# Design review: a minibinder for a Thermofilum pendens Roadblock/LAMTOR2 domain

## The starting design and how it sits

The target is a Roadblock/LAMTOR2 domain-containing protein from Thermofilum pendens, possibly just one domain of it, and the binder is a 66-residue miniprotein.

Target sequence: MSKPLVEIEELTTESVTKLLLSLGAERVAVFSEDWKLLFAHPTEEEGDSLKSIGASLSIFLDESSPWLFLRREERTVVLVKVEGAFIVVEGDIKPSDADLVVLLGRLLVE

Starting design: SVDIKVKVYDGYIEYTIYVYDEDTDTTSILIMYDPPVGKKLDENGKPDAEIIELIAEFALDYFDNN

Here is the predicted structure of the unmutated complex.
Amino acid sequence: MSKPLVEIEELTTESVTKLLLSLGAERVAVFSEDWKLLFAHPTEEEGDSLKSIGASLSIFLDESSPWLFLRREERTVVLVKVEGAFIVVEGDIKPSDADLVVLLGRLLVE
Amino acid sequence: SVDIKVKVYDGYIEYTIYVYDEDTDTTSILIMYDPPVGKKLDENGKPDAEIIELIAEFALDYFDNN
């Protein structure tokens, strides 16, 4: 058996989602620009439940601010805009992890 | 009523949004983080009045639906 390695080449939707969960994510969704569900975790219903808050927050994004982070108590929503998609991640996510969540969210699409 | 406090950190801006409900005498708090706003802050370091109005409208609607 060769030495076990952490394989970074295995960046799949599944592995990226697991990394998001390790940062506190509980619900993850990817939407098209017209807010059709493209990907959901853990279920389509739970992912689709993020549409309303994601769409409401999207008015605050622009090219220089392609993401934002909304927190109430211990619930956090992260919205990321990429070309062709909105990514919405929800959970108990620390502000200090925001950069990682944005990066991982982009990997779900790009 | 809505009151918004802005703090600028290295690499992001923190908006603390206080929503006061006079009928129940309670205050609800939202915190919004984004990278430095591409829209300019005014000479006093506060977001433009239009941005403040949008944030306030969002916050009021948020507590009506959540």

All structures and binding changes here are computational predictions, not measurements.

The binder's third strand pairs with a target strand, Ile31 and Tyr33 making backbone hydrogen bonds to target Arg71 and Phe69. Binder Met32 rests on target Phe60 and Leu70, and Leu30 on target Arg72. From the binder's helix, Leu54, Ile55 and Phe58 gather around target Phe60, while Tyr62 and Phe63 lie against target Arg72. Every replacement is made in the binder, on the best design so far, called the working design.

## The helix face

Binding is evaluated for p.Ile51Lys, which is predicted to help greatly. Ile51 has no steady target contact, whereas the lysine lies against target Phe60. Its longer chain plausibly reaches the ring while leaving the charge exposed. Binder Lys40 also gains a hydrogen bond to target Ser65, and Tyr62 meets target Leu70. This becomes the working design.

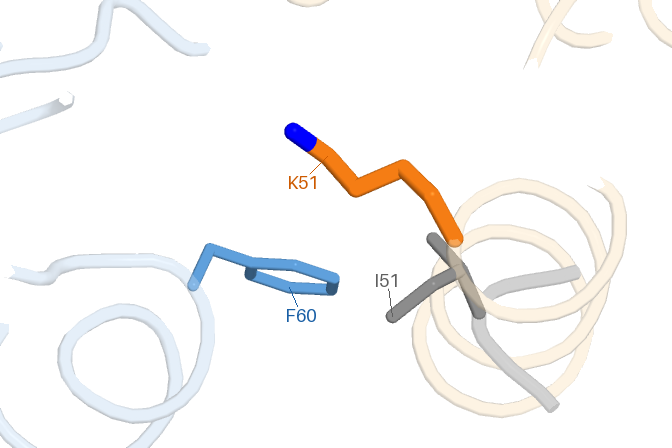
p.Ile51Lys beside target Phe60, with the old side chain gray, the new one orange and target residues blue. Dashes in these pictures mark polar contacts in a single prediction; only those that persist from model to model count as bonds in the text.

For p.Ile55Val with p.Phe63Tyr, the predicted call is much reduced binding. Val55 still touches target Phe60, and Tyr63 keeps target Arg72 while adding hydrogen bonds to the backbone of target Leu70 and Arg75. However, binder Leu54 leaves target Phe60, and Tyr62 leaves target Leu70 and Arg72. The lost packing may outweigh the new bonds. Neither replacement is kept.

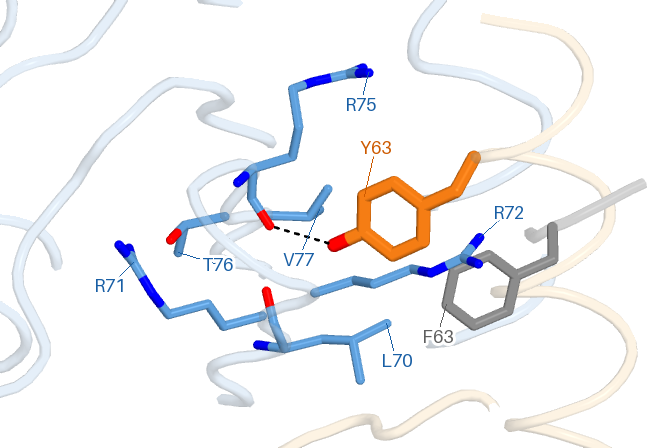
p.Phe63Tyr near target Leu70, Arg72 and Arg75, with the old binder laid onto the new pose.

Set against the working design, p.Ile31Met with p.Phe58Tyr is about equal in predicted binding. Met31 preserves the backbone bond to target Arg71 and adds packing there. Tyr58 keeps most of the phenylalanine's partners, losing target Ile53 but hydrogen bonding to target Ser56. Gains and losses appear to balance, and the working design stands.

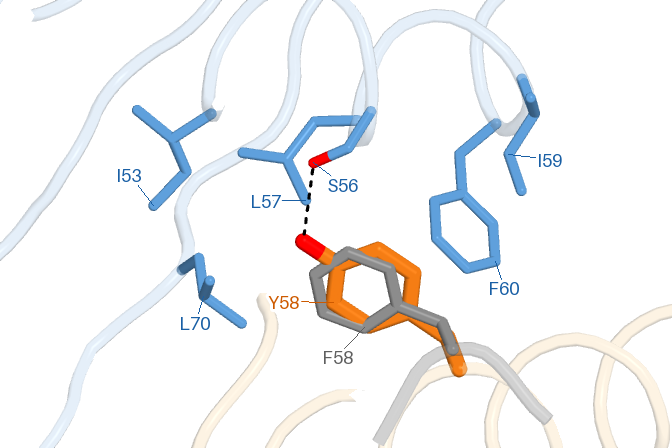
p.Phe58Tyr among target Ile53, Ser56, Leu57, Phe60 and Leu70.

Evaluated alone, p.Phe58Lys is predicted to hurt binding badly. Phe58 spans target Ile53, Ser56, Leu57, Phe60 and Leu70. Lysine keeps only Phe60 and bonds to the backbone of target Ile59. The pose shifts, with binder Ile29 replacing Ile31 as the backbone partner of target Arg71. A flexible, charged chain seems a poor substitute for a ring on this largely nonpolar patch, so Phe58 stays.

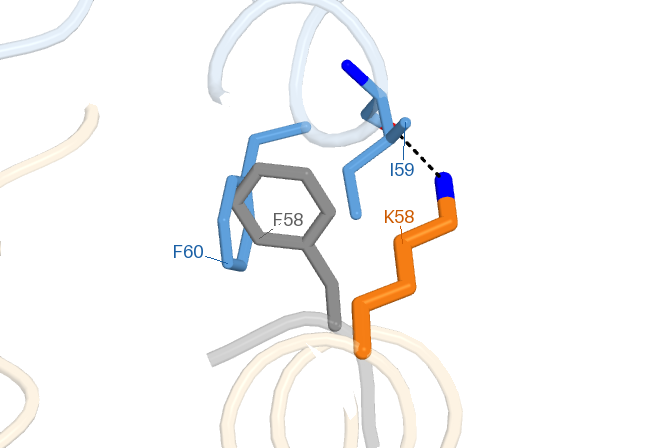
p.Phe58Lys near target Ile59 and Phe60, with the old binder laid onto the new pose.

## The strands, loops and neighboring helix

The predicted call on p.Asp23Glu with p.Asp34Ala is enhanced binding. Loop position 23 has no steady contact either way. Strand position 34 grazes target Ser65, Trp67 and Leu68, and as alanine also Phe60. Binder Met32 gains target Leu68 and Tyr33 gains target Trp67, though Phe58 loses target Leu57 and Leu70. Removing a charge beside nonpolar residues could explain the benefit, but neither replacement is tested alone. Both enter the working design.

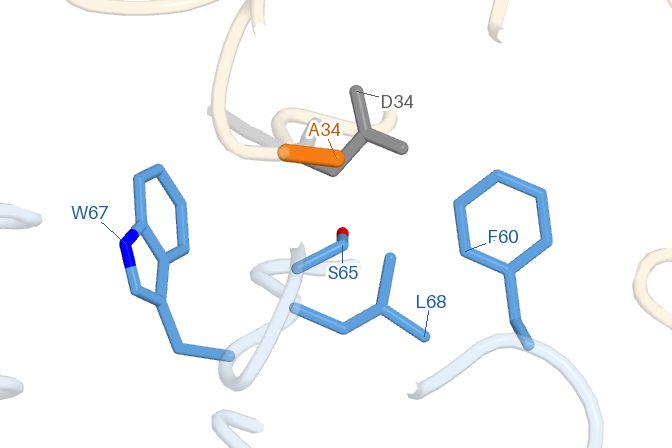
p.Asp34Ala beside target Phe60, Ser65, Trp67 and Leu68.

The p.Tyr12Leu variant is indistinguishable from the working design in modelled binding. Either side chain on the second strand only brushes target Trp67, so the ring probably contributes little. Tyr12 remains.

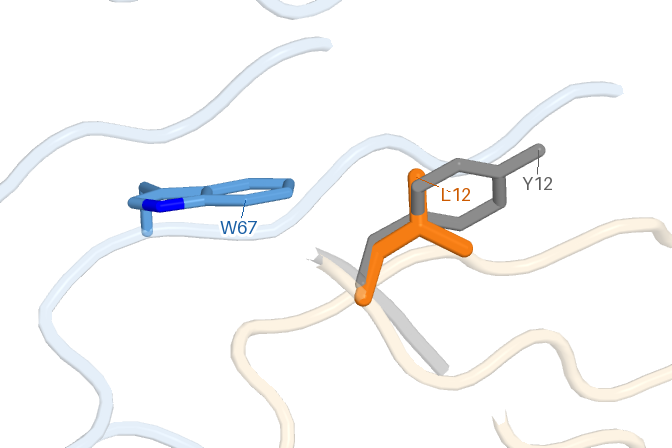
p.Tyr12Leu next to target Trp67.

On evaluation, p.Lys40Pro is expected neither to help nor to hurt binding. Proline gives up this loop position's packing on target Phe60 and its hydrogen bond to target Ser65. Binder Lys39 picks up Phe60 and bonds to the backbone of target Ile59, perhaps compensating. The proline is not adopted.

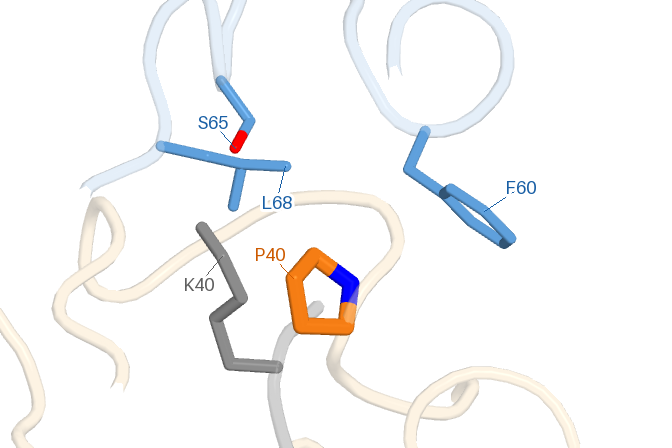
p.Lys40Pro near target Phe60, Ser65 and Leu68, with the old binder laid onto the new pose.

For p.Leu30Ile with p.Val37Leu, the prediction is sharply reduced binding. Ile30 still meets target Arg72, while Leu37 only skims the target Ser64 that valine rests on. Binder Ala59 loses target Leu70, and Tyr62 gains target Val77. These modest changes do not explain so large a drop. Both replacements are discarded.

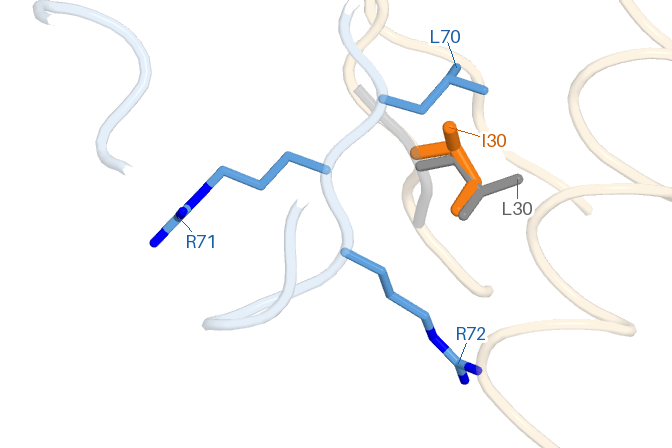
p.Leu30Ile beside target Leu70, Arg71 and Arg72.

Compared with the working design, p.Phe58Leu with p.Phe63Met is far inferior in predicted binding. Position 58 trades target Ser56 for Leu57. Phe63 lies against target Arg72, Arg75 and Val77, with a backbone hydrogen bond to Arg75, but methionine retains only Arg72. Binder Met32 and Tyr33 also lose target Leu68 and Trp67. Nonpolar character without the rings may be insufficient, though the two effects cannot be separated. Both phenylalanines stay.

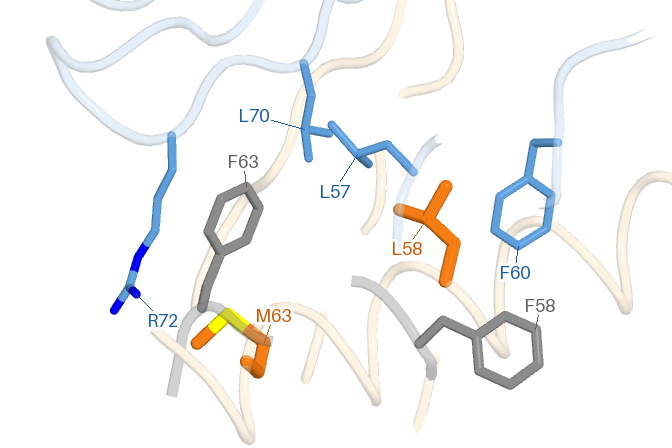
p.Phe58Leu and p.Phe63Met near target Leu57, Phe60, Leu70 and Arg72, with the old binder laid onto the new pose.

Evaluation of p.Lys40Tyr predicts that it helps binding. Tyrosine keeps the packing on target Phe60, adds target Leu68 and exchanges the hydrogen bond to target Ser65 for one to the Phe60 backbone. Binder Lys39 also engages Phe60 and forms a salt bridge with target Asp62. A ring with a polar tip seems suited to this mix of nonpolar side chains and accessible backbone. Tyr40 joins the working design.

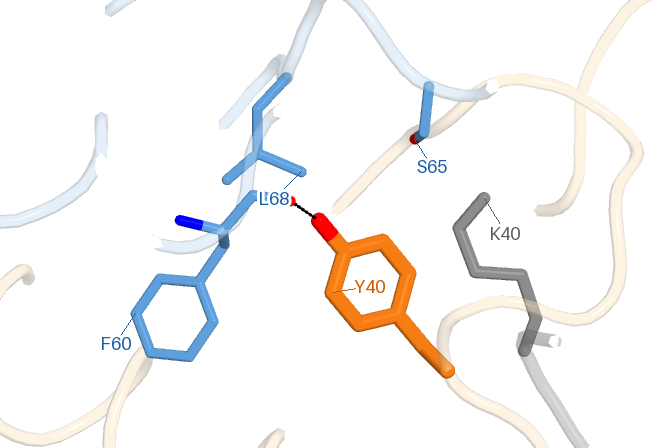
p.Lys40Tyr beside target Phe60, Ser65 and Leu68.

The predicted call on p.Lys39Thr with p.Phe58Tyr is essentially no change in binding. Threonine keeps target Ser65 but loses target Phe60 and the Asp62 salt bridge. Tyr58 holds target Ser56 and Phe60 while releasing Leu57. The salt bridge looks dispensable, at least in this pairing. Neither replacement is carried forward.

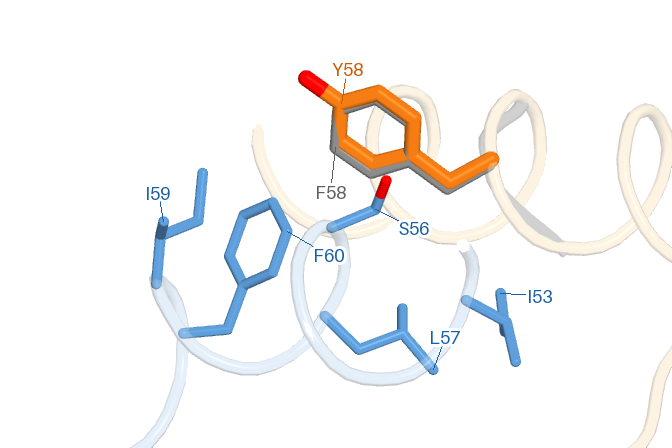
p.Phe58Tyr near target Ser56, Leu57 and Phe60.

Against the working design, p.Ala34Gly with p.Lys51Ile is much weaker in computed binding. Glycine loses the light touch on target Leu68, and Ile51 again lacks steady contact, surrendering target Phe60. Binder Tyr12 and Tyr33 both leave target Trp67. The drop fits the earlier benefit of Lys51, although glycine may also loosen the strand. Ala34 and Lys51 remain.

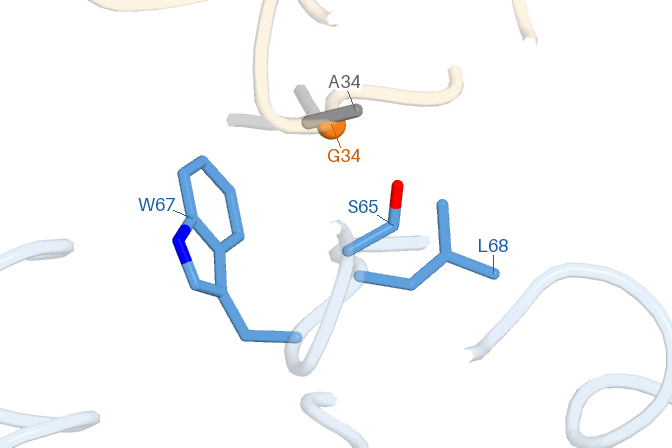
p.Ala34Gly beside target Ser65, Trp67 and Leu68.

## The Arg72 side and the outer helix

When evaluated, p.Ala59Glu with p.Phe63His is predicted to hurt binding. Ala59 grazes target Ile53 and Leu70, whereas glutamate presses against Leu70 and Arg72. His63 hydrogen bonds to target Arg72 but loses target Val77 and the backbone bond to Arg75. Binder Tyr62 also leaves Val77. Added polarity may suit this partly nonpolar surface poorly, and the pair is dropped.

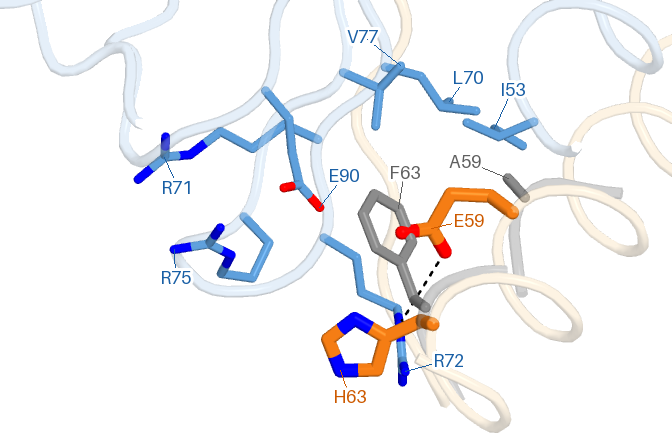
p.Ala59Glu and p.Phe63His near target Ile53, Leu70, Arg72, Arg75 and Val77.

For p.Ala49Lys, the model calls binding about unchanged. Neither residue at this helix position steadily touches the target, which probably explains the indifference. Ala49 stays.

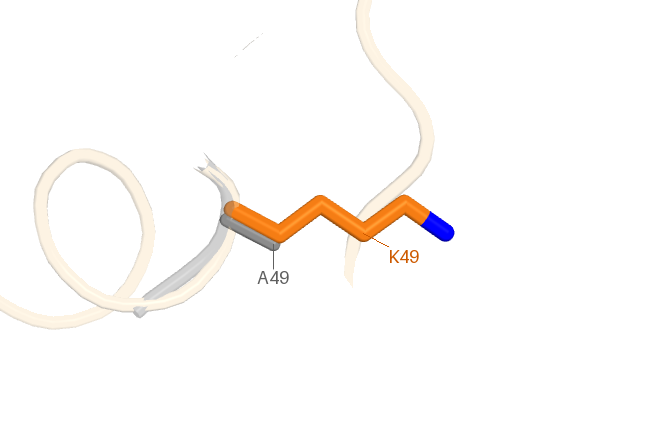
p.Ala49Lys, with no target residue close enough to be drawn.

The p.Phe63Asp variant is inferior to the working design in predicted binding. Aspartate forms a salt bridge with target Arg72 but forfeits the ring's packing on target Arg72, Arg75 and Val77, along with the backbone bond. Binder Tyr40 and Ile55 lose target Leu68 as well. Covering this surface appears more valuable than pairing with its charge, so Phe63 is retained.

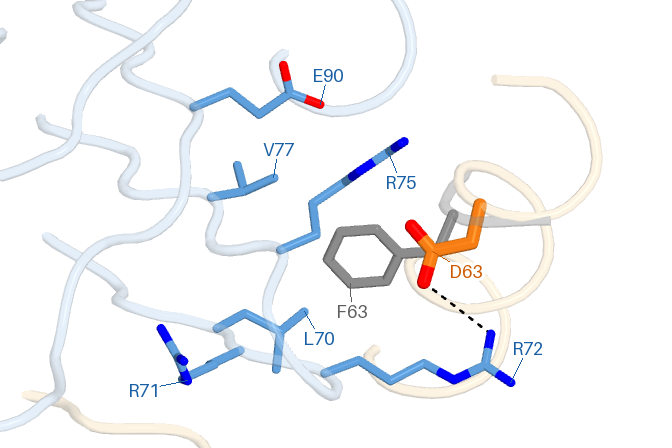
p.Phe63Asp near target Arg72, Arg75 and Val77.

Evaluating p.Leu30Tyr predicts harm to binding. Tyrosine meets target Arg72 as leucine does, but binder Met32, Ile55 and Leu60 lose target Leu70, Leu68 and Arg72, respectively. The bulkier ring may disturb the neighboring packing. Leu30 stays.

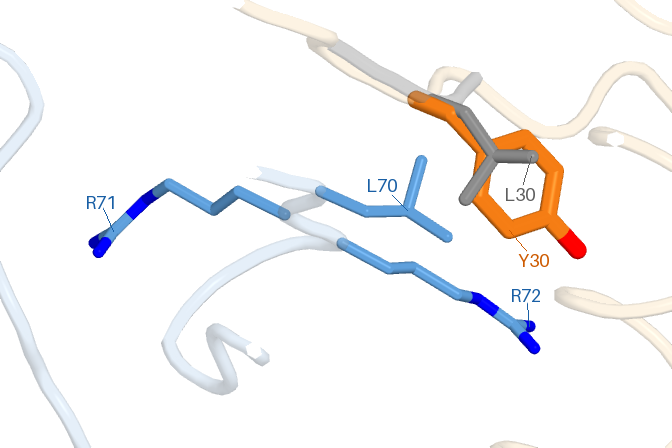
p.Leu30Tyr beside target Leu70, Arg71 and Arg72.

The predicted call on p.Glu57Asp is no appreciable effect on binding. The charge is preserved, and neither side chain has a steady target contact. The working design keeps Glu57.

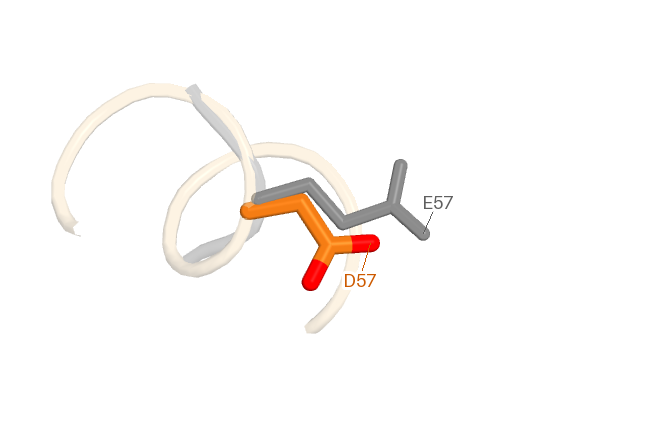
p.Glu57Asp, with no target residue near enough to be drawn.

## What the target wants

The best design overall carries p.Asp23Glu, p.Asp34Ala, p.Lys40Tyr and p.Ile51Lys. Its predicted binding is far better than the start's, and its interface is modelled with confidence.

Final design: SVDIKVKVYDGYIEYTIYVYDEETDTTSILIMYAPPVGKYLDENGKPDAEKIELIAEFALDYFDNN

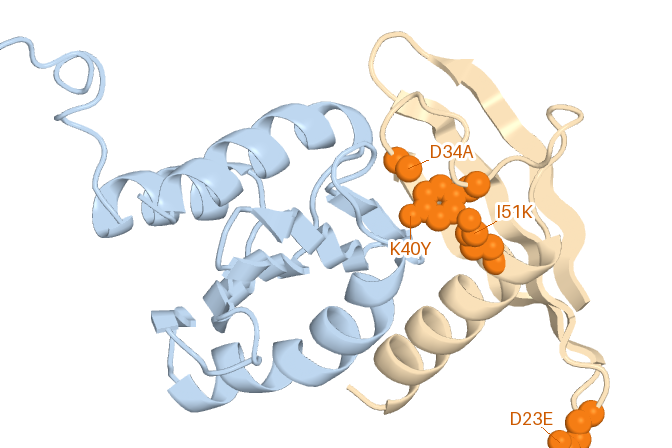
The final complex, with the target pale blue, the binder pale orange and side chains that differ from the start as orange spheres.

The predictions favor a binder that pairs its backbone with target Phe69 and Arg71, through positions 33 and 31, and covers the nonpolar surface alongside. Binder Met32 and Ile55 cover target Leu68 and Leu70, while target Phe60 is surrounded by binder Lys39, Tyr40, Lys51, Leu54, Ile55 and Phe58.

Around Phe60, the model prefers lysine's reach at position 51, tyrosine at 40 and an aromatic ring at 58, where tyrosine appears tolerated. Alanine is the favored choice at 34, on evidence from paired replacements only. Beside target Arg72, it prefers leucine at 30 and phenylalanine at 63, which also covers target Arg75 and Val77. Binder positions 12, 49 and 57 accept the replacements tried with little predicted effect.

The predictions argue against lysine at 58, tyrosine at 30, a return to isoleucine at 51, and trading the packing of Phe63 for a salt bridge or extra hydrogen bonds.